# Recognition of ferrous iron transport protein A by a helical minibinder

The target is ferrous iron transport protein A from an Acidobacteriota bacterium, or possibly one domain of it.

Target sequence: MTGEPGVSLTELRTGDKARLVSMNPEVELRLFGFGLFPGIEIELLQRFPSYIIRCERTEVALETSVASQVRVTVVR

The starting design, an 80-residue minibinder: SLREEAIKIAESIEPKSNALRRMLERIIKLLKELPDLEEVLEIAIKGVENGIKNGRFKDEENAKELKKKLEEVLEKVKNQ

The site on the target centers on a helical stretch bearing Pro25, Glu26, Glu28, Leu29, Phe32, Gly33 and Phe34. Beside it lie the loop residues Gly35, Phe37, Pro38, Glu56 and Arg57, and the strand residues Gly39, Ile40 and Thr58. The binder faces this surface with its second and third helices and adjoining loops.

None of these binders has been made or assayed, and all structures and outcomes are computed. Each variant is compared with the parent sequence, the best design up to that point.

## L30I

In terms of predicted binding, L30I makes the binder far inferior to the parent sequence. Binder Leu30, in helix 2, rests against target Glu28, Leu29 and Phe32, whereas with isoleucine no reliable bound arrangement emerges. The two residues are isomers, but isoleucine branches at the β-carbon, and that bulk near the backbone may fit poorly here.

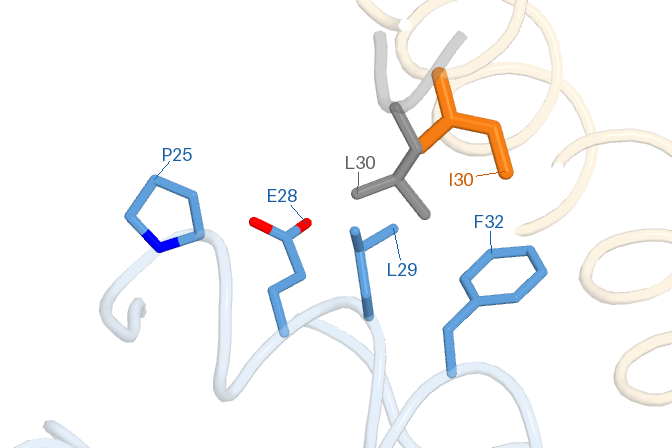
L30I beside target Pro25, Glu28, Leu29 and Phe32, with the old side chain gray, the new one orange and the target's residues blue. Dashes in these pictures mark polar contacts in a single prediction; the text goes by what most predictions agree on, which may be fewer bonds.

## G51K

G51K leaves the design a stronger binder by prediction. Binder Gly51, in helix 3, has no lasting contact with the target, and the lysine only grazes target Gly35, Ile40 and Glu56.

The surroundings shift as well. Binder Arg22 gains contact with target Phe37, and binder Leu30 with target Pro25. Binder Asn50 trades its contact with target Phe34 and its hydrogen bond to Thr58 for a hydrogen bond to the Gly33 backbone, while binder Arg56 loses its bond to the target Gly35 backbone. Lysine favors a helix more than glycine does and brings positive charge near target Glu56, and either property could contribute. G51K enters the parent sequence.

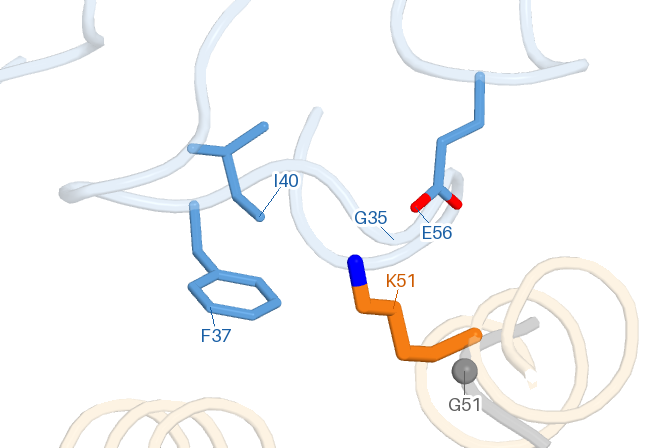
G51K with target Gly35, Phe37, Ile40 and Glu56.

## A44L

With A44L, the computed affinity for the target rises. Binder Ala44, in helix 3, hardly reaches target Phe32, but leucine lies against both Phe32 and Leu29. The longer side chain probably fills spare room between these nonpolar groups, outweighing the loss of binder Glu39's contact with target Leu29. A44L is carried forward alongside G51K.

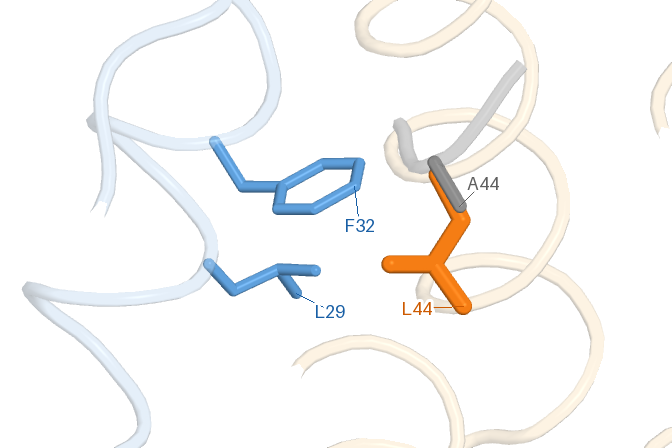
A44L with target Leu29 and Phe32.

## V40F

V40F counts as a heavy loss for predicted binding. Valine and phenylalanine at this helix 3 position both meet target Leu29, so the contacts alone do not explain the result. The ring reaches no new partner and may crowd a spot already shared with binder Leu30, Ile43 and Leu44. Val40 stays.

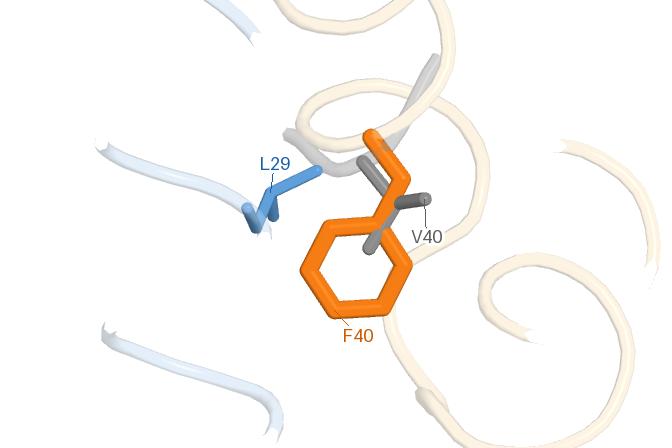
V40F with target Leu29.

## M23L

For binding the target, M23L presumably makes the binder inferior to the parent sequence. Binder Met23, in helix 2, lies against target Phe32 and Phe37, and leucine keeps both partners. The difference may be one of fit: methionine is slender and flexible, and its polarizable sulfur associates well with aromatic rings. Met23 is retained.

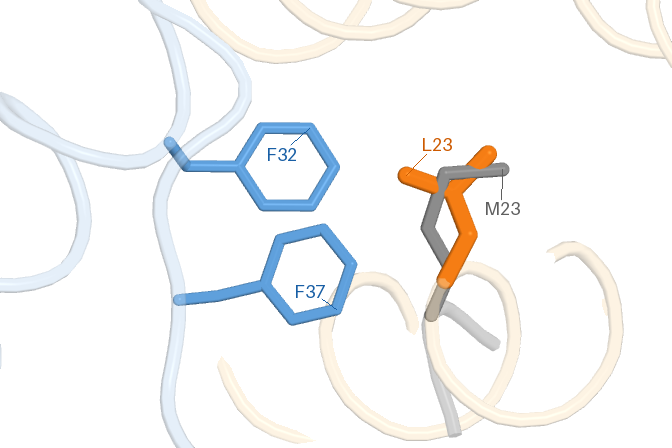
M23L with target Phe32 and Phe37.

## I27W

I27W is expected to leave the design a much weaker binder. Binder Ile27, in helix 2, touches target Phe32, but the tryptophan variant has no dependable placement on the target. The indole is probably too large for the space beside that ring, and the replacement is dropped.

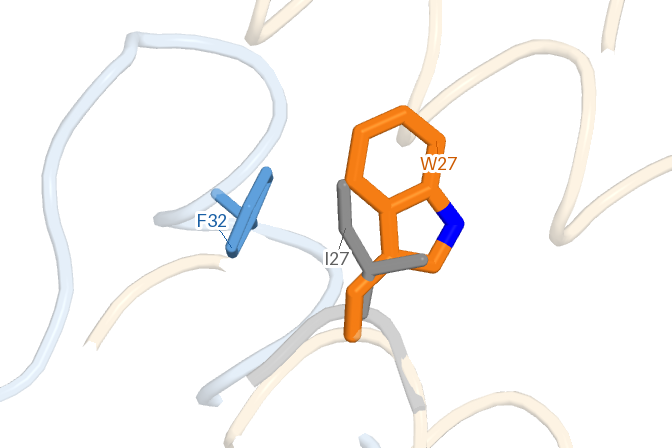
I27W with target Phe32.

## L30P

With L30P, the modelled affinity falls steeply. Binder Leu30 now spans target Pro25, Glu28, Leu29 and Phe32, and proline leaves the complex without a well-defined structure. Proline lacks both leucine's reach and the amide hydrogen needed for helical hydrogen bonding, so it may distort helix 2 where it meets the target. It is not adopted.

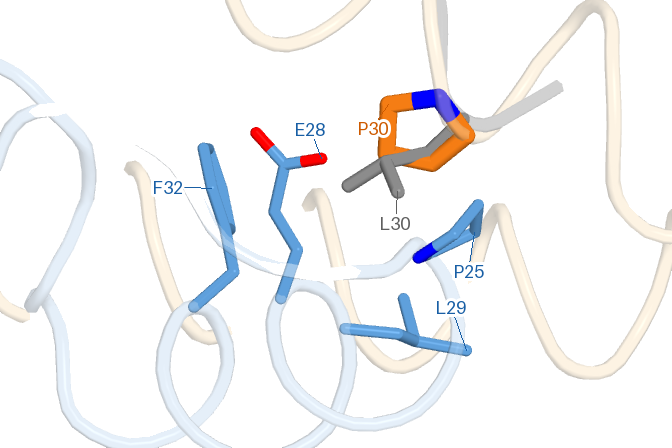
L30P with target Pro25, Glu28, Leu29 and Phe32.

## M23W

M23W ranks as a severe setback for predicted binding. Like the methionine it replaces, tryptophan contacts target Phe32 and Phe37, so the identity of the partners gives no explanation. Taken with M23L, the result suggests that these rings accommodate a pliable, unbranched chain better than a branched or rigid one. Met23 again stays.

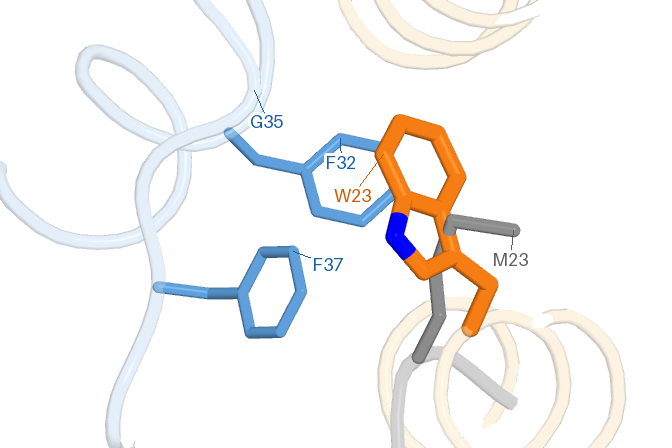
M23W with target Phe32, Gly35 and Phe37.

## A19W

In terms of binding, A19W presumably puts the binder on par with the parent sequence. Binder Ala19, in helix 2, only brushes target Phe37, and the far larger tryptophan does no more. The position seems to lie at the rim of the interface, where added bulk is tolerated but finds little to cover. Alanine is kept.

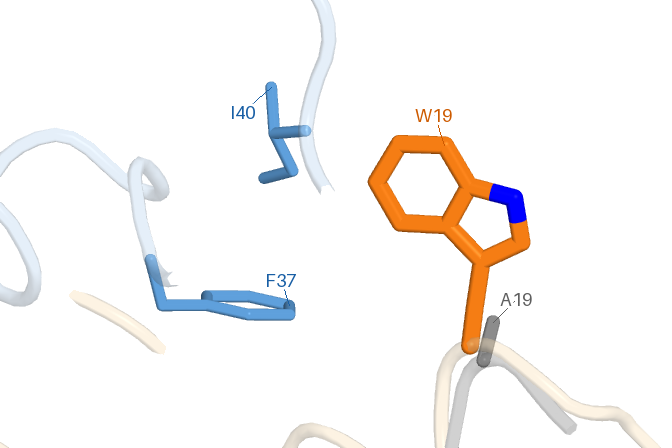
A19W with target Phe37 and Ile40.

## I27S

I27S leaves the design a roughly equal binder by prediction. Serine reduces the contact of binder Ile27 with target Phe32 to a graze. Binder Leu44 also loses target Leu29, while binder Arg22 gains target Gly39. Set beside I27W, this suggests that position 27 limits size more than it demands a hydrophobic group. The parent sequence keeps isoleucine.

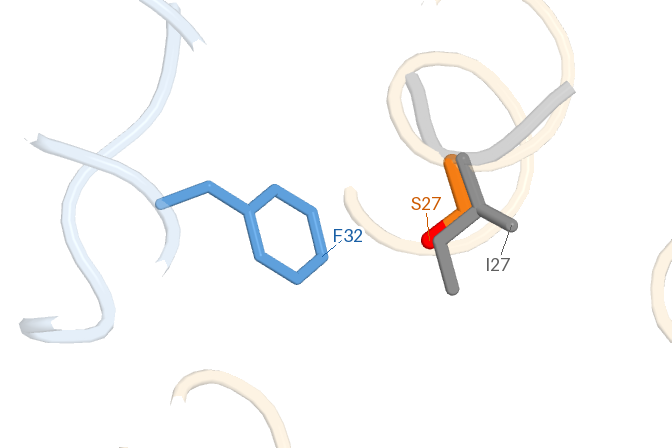
I27S with target Phe32.

## L30K

With L30K, the predicted affinity falls sharply. Lysine keeps the leucine's contacts with target Glu28 and Leu29 and forms a salt bridge to Glu28, but gives up Pro25 and Phe32. Binder Lys29 loses its own salt bridge to target Glu28, so one ion pair merely replaces another.

Binder Leu34 and Val40 also part from target Pro25 and Leu29, respectively, although binder Asn50 regains target Phe34. A charge in this largely nonpolar cluster is probably costly to desolvate, and the variant is set aside.

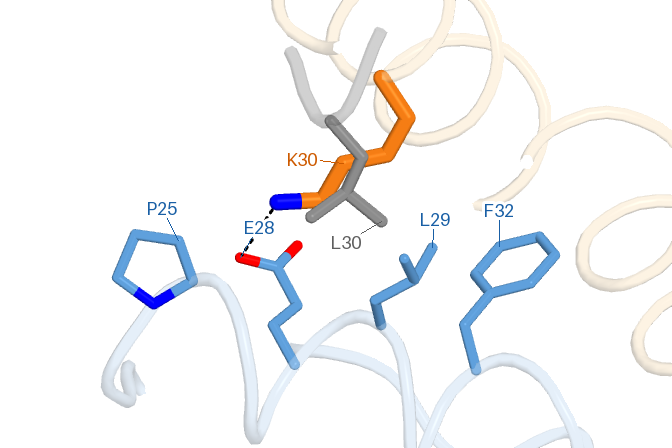
L30K with target Pro25, Glu28, Leu29 and Phe32.

## L30F

L30F counts as a loss for modelled binding. Phenylalanine retains target Glu28, Leu29 and Phe32 but misses Pro25. Binder Leu34 loses target Pro25 too, and binder Val40 and Leu44 both lose target Leu29, while binder Asn50 picks up target Phe34. The ring appears to hold neighboring side chains away from the target, so Leu30 remains.

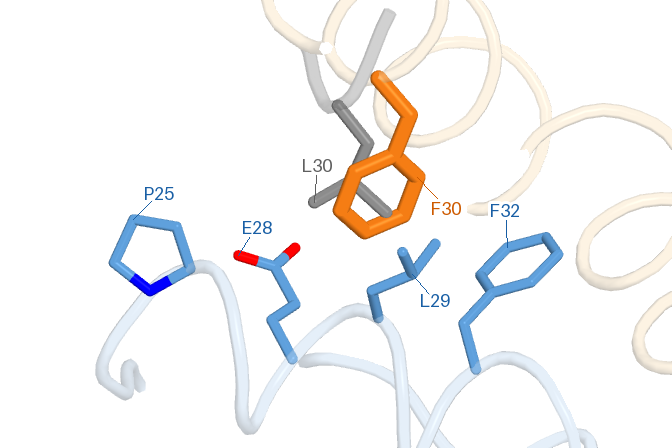
L30F with target Pro25, Glu28, Leu29 and Phe32.

## E33L

As regards binding, E33L presumably leaves the binder level with the parent sequence. Binder Glu33, late in helix 2, skims target Pro25, and leucine settles against it more fully. The added contact may be too exposed to solvent to matter, and it is not carried forward.

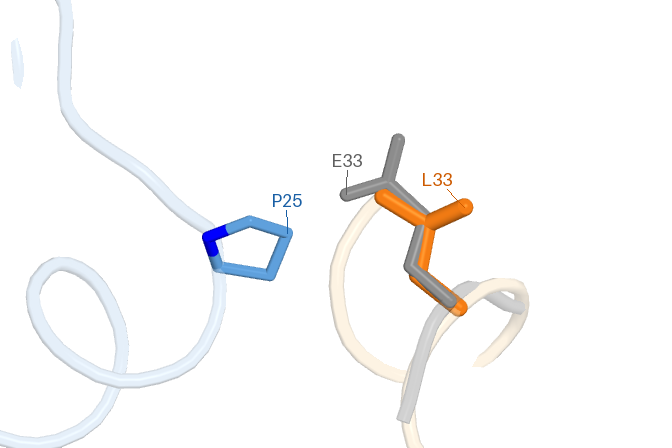
E33L with target Pro25.

## K46L

K46L is expected to leave the design about as good a binder as before. At this helix 3 position, lysine and leucine alike make only glancing contact with target Gly33. Glycine offers no side chain to pair with, which may be why neither charge nor hydrophobicity is preferred. Lys46 stays.

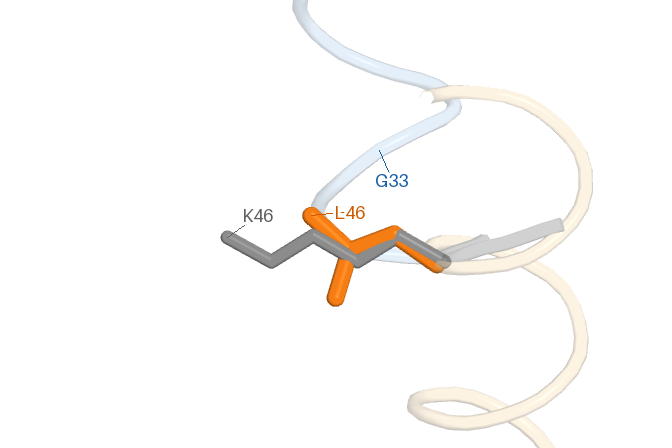
K46L with target Gly33.

## L30Q

With L30Q, the computed affinity stays about where it was. Glutamine holds the leucine's contacts with target Glu28 and Leu29 and adds a hydrogen bond to the Leu29 backbone. It gives up target Pro25 and Phe32, and binder Leu34 also loses Pro25.

The hydrogen bond plausibly offsets the lost packing. Like leucine, glutamine is uncharged, moderate in size, comfortable in a helix and unbranched at the β-carbon, a combination that isoleucine, proline, lysine and phenylalanine each lack. The parent sequence keeps Leu30.

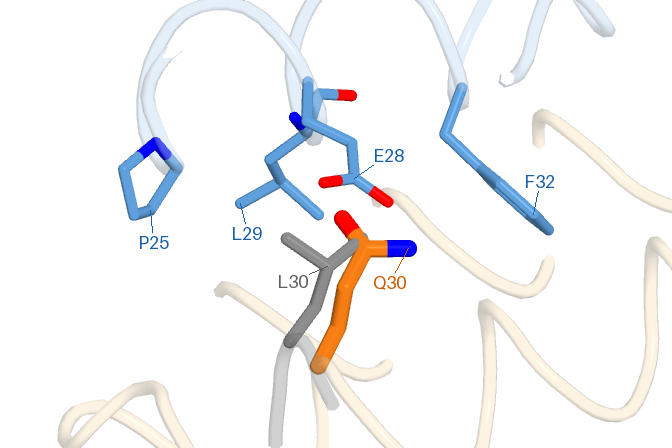
L30Q with target Pro25, Glu28, Leu29 and Phe32.

## L34A

L34A ranks as a setback for predicted binding. Binder Leu34, in the loop after helix 2, covers target Pro25, Glu26 and Leu29, whereas alanine holds none of them. Binder Val40 and Leu44 also lose target Leu29, and a new salt bridge from binder Lys51 to target Glu56 evidently does not compensate. Leu34 seems to secure this end of the nonpolar cluster and is retained.

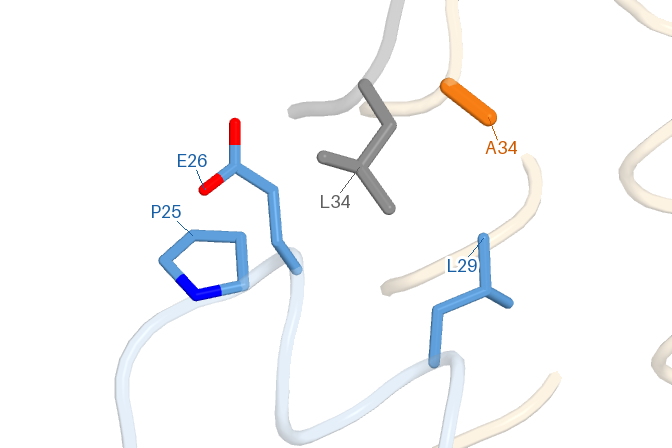
L34A with target Pro25, Glu26 and Leu29.

## R26T

In terms of binding the target, R26T presumably makes the binder superior to the parent sequence. Binder Arg26, in helix 2, forms a salt bridge with target Glu28 and lies along Phe32, Phe37 and Pro38. Threonine gives up the bridge and Pro38 but sits against Glu28 and both rings.

Binder Arg22, Lys29 and Asn50 gain contacts with target Gly39, Glu28 and Phe34, respectively, while binder Leu30 loses target Phe32. The compact side chain may let the helix seat more snugly, with binder Lys29 still answering the charge of target Glu28. R26T joins the parent sequence.

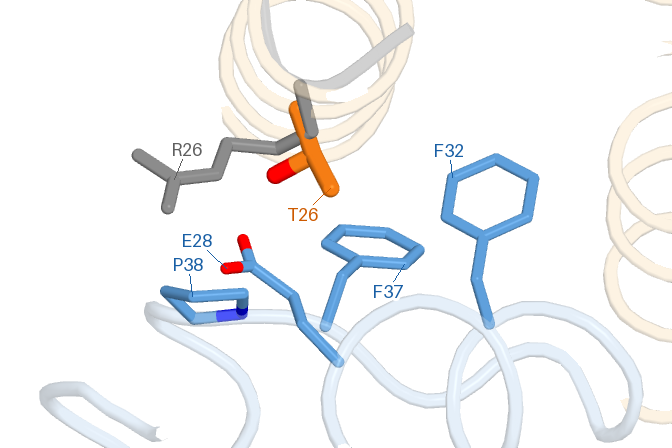
R26T with target Glu28, Phe32, Phe37 and Pro38.

## E33G

E33G leaves the design a comparable binder by prediction. In the current parent sequence, binder Glu33 rests on target Pro25. Glycine removes that contact, while binder Leu30 recovers target Phe32. As with E33L, the side chain here appears to contribute little, and glutamate stays.

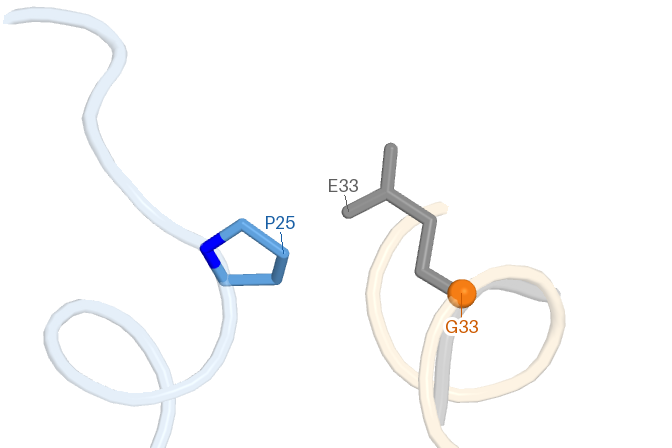
E33G with target Pro25.

## E33V

With E33V, the expected affinity is essentially unchanged. Valine touches target Pro25 just as glutamate does, and is not adopted. Glutamate, leucine, glycine and valine all fare similarly at binder position 33, which fits a permissive edge of the interface.

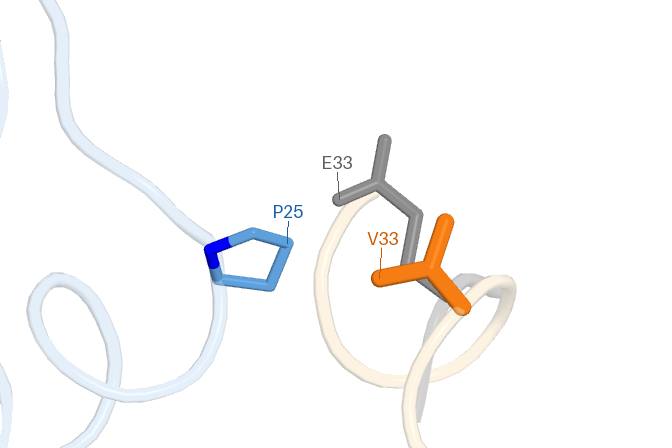
E33V with target Pro25.

## What the target asks of a binder

The best design is R26T+A44L+G51K. It is predicted to bind far better than the starting design, and its interface is modelled with confidence.

Final sequence: SLREEAIKIAESIEPKSNALRRMLETIIKLLKELPDLEEVLEILIKGVENKIKNGRFKDEENAKELKKKLEEVLEKVKNQ

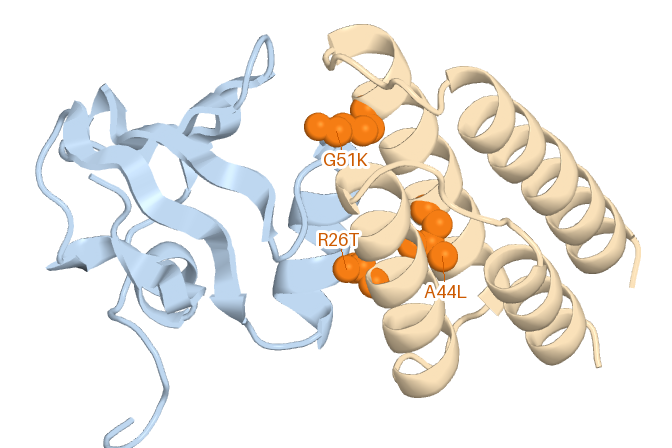
The whole final complex, with the target pale blue, the binder pale orange and the side chains that differ from the start as orange spheres.

The predictions favor close, well-sized coverage of target Leu29, Phe32 and Phe37. Binder Leu30, Leu34, Val40, Ile43 and Leu44 surround target Leu29, while binder Met23, Thr26, Ile27, Leu44 and Val48 meet target Phe32. Flexible methionine is preferred at binder position 23, threonine over arginine at 26, and leucine over alanine at 34 and 44. Position 30 accepts leucine or glutamine.

Polar pairs flank this core in the final model. Binder Lys29 forms a salt bridge with target Glu28, and binder Lys51, favored over glycine, bridges to target Glu56 while lying against Phe37. Binder Asn50 and Asn54 hydrogen-bond to the target's Gly33 backbone and Thr58, respectively.

The predictions disfavor large aromatic side chains at binder positions 23, 27, 30 and 40, leucine at 23, and isoleucine, proline or lysine at 30. Positions 19, 33 and 46 tolerate the replacements tried, but extra hydrophobic surface there brings no predicted gain.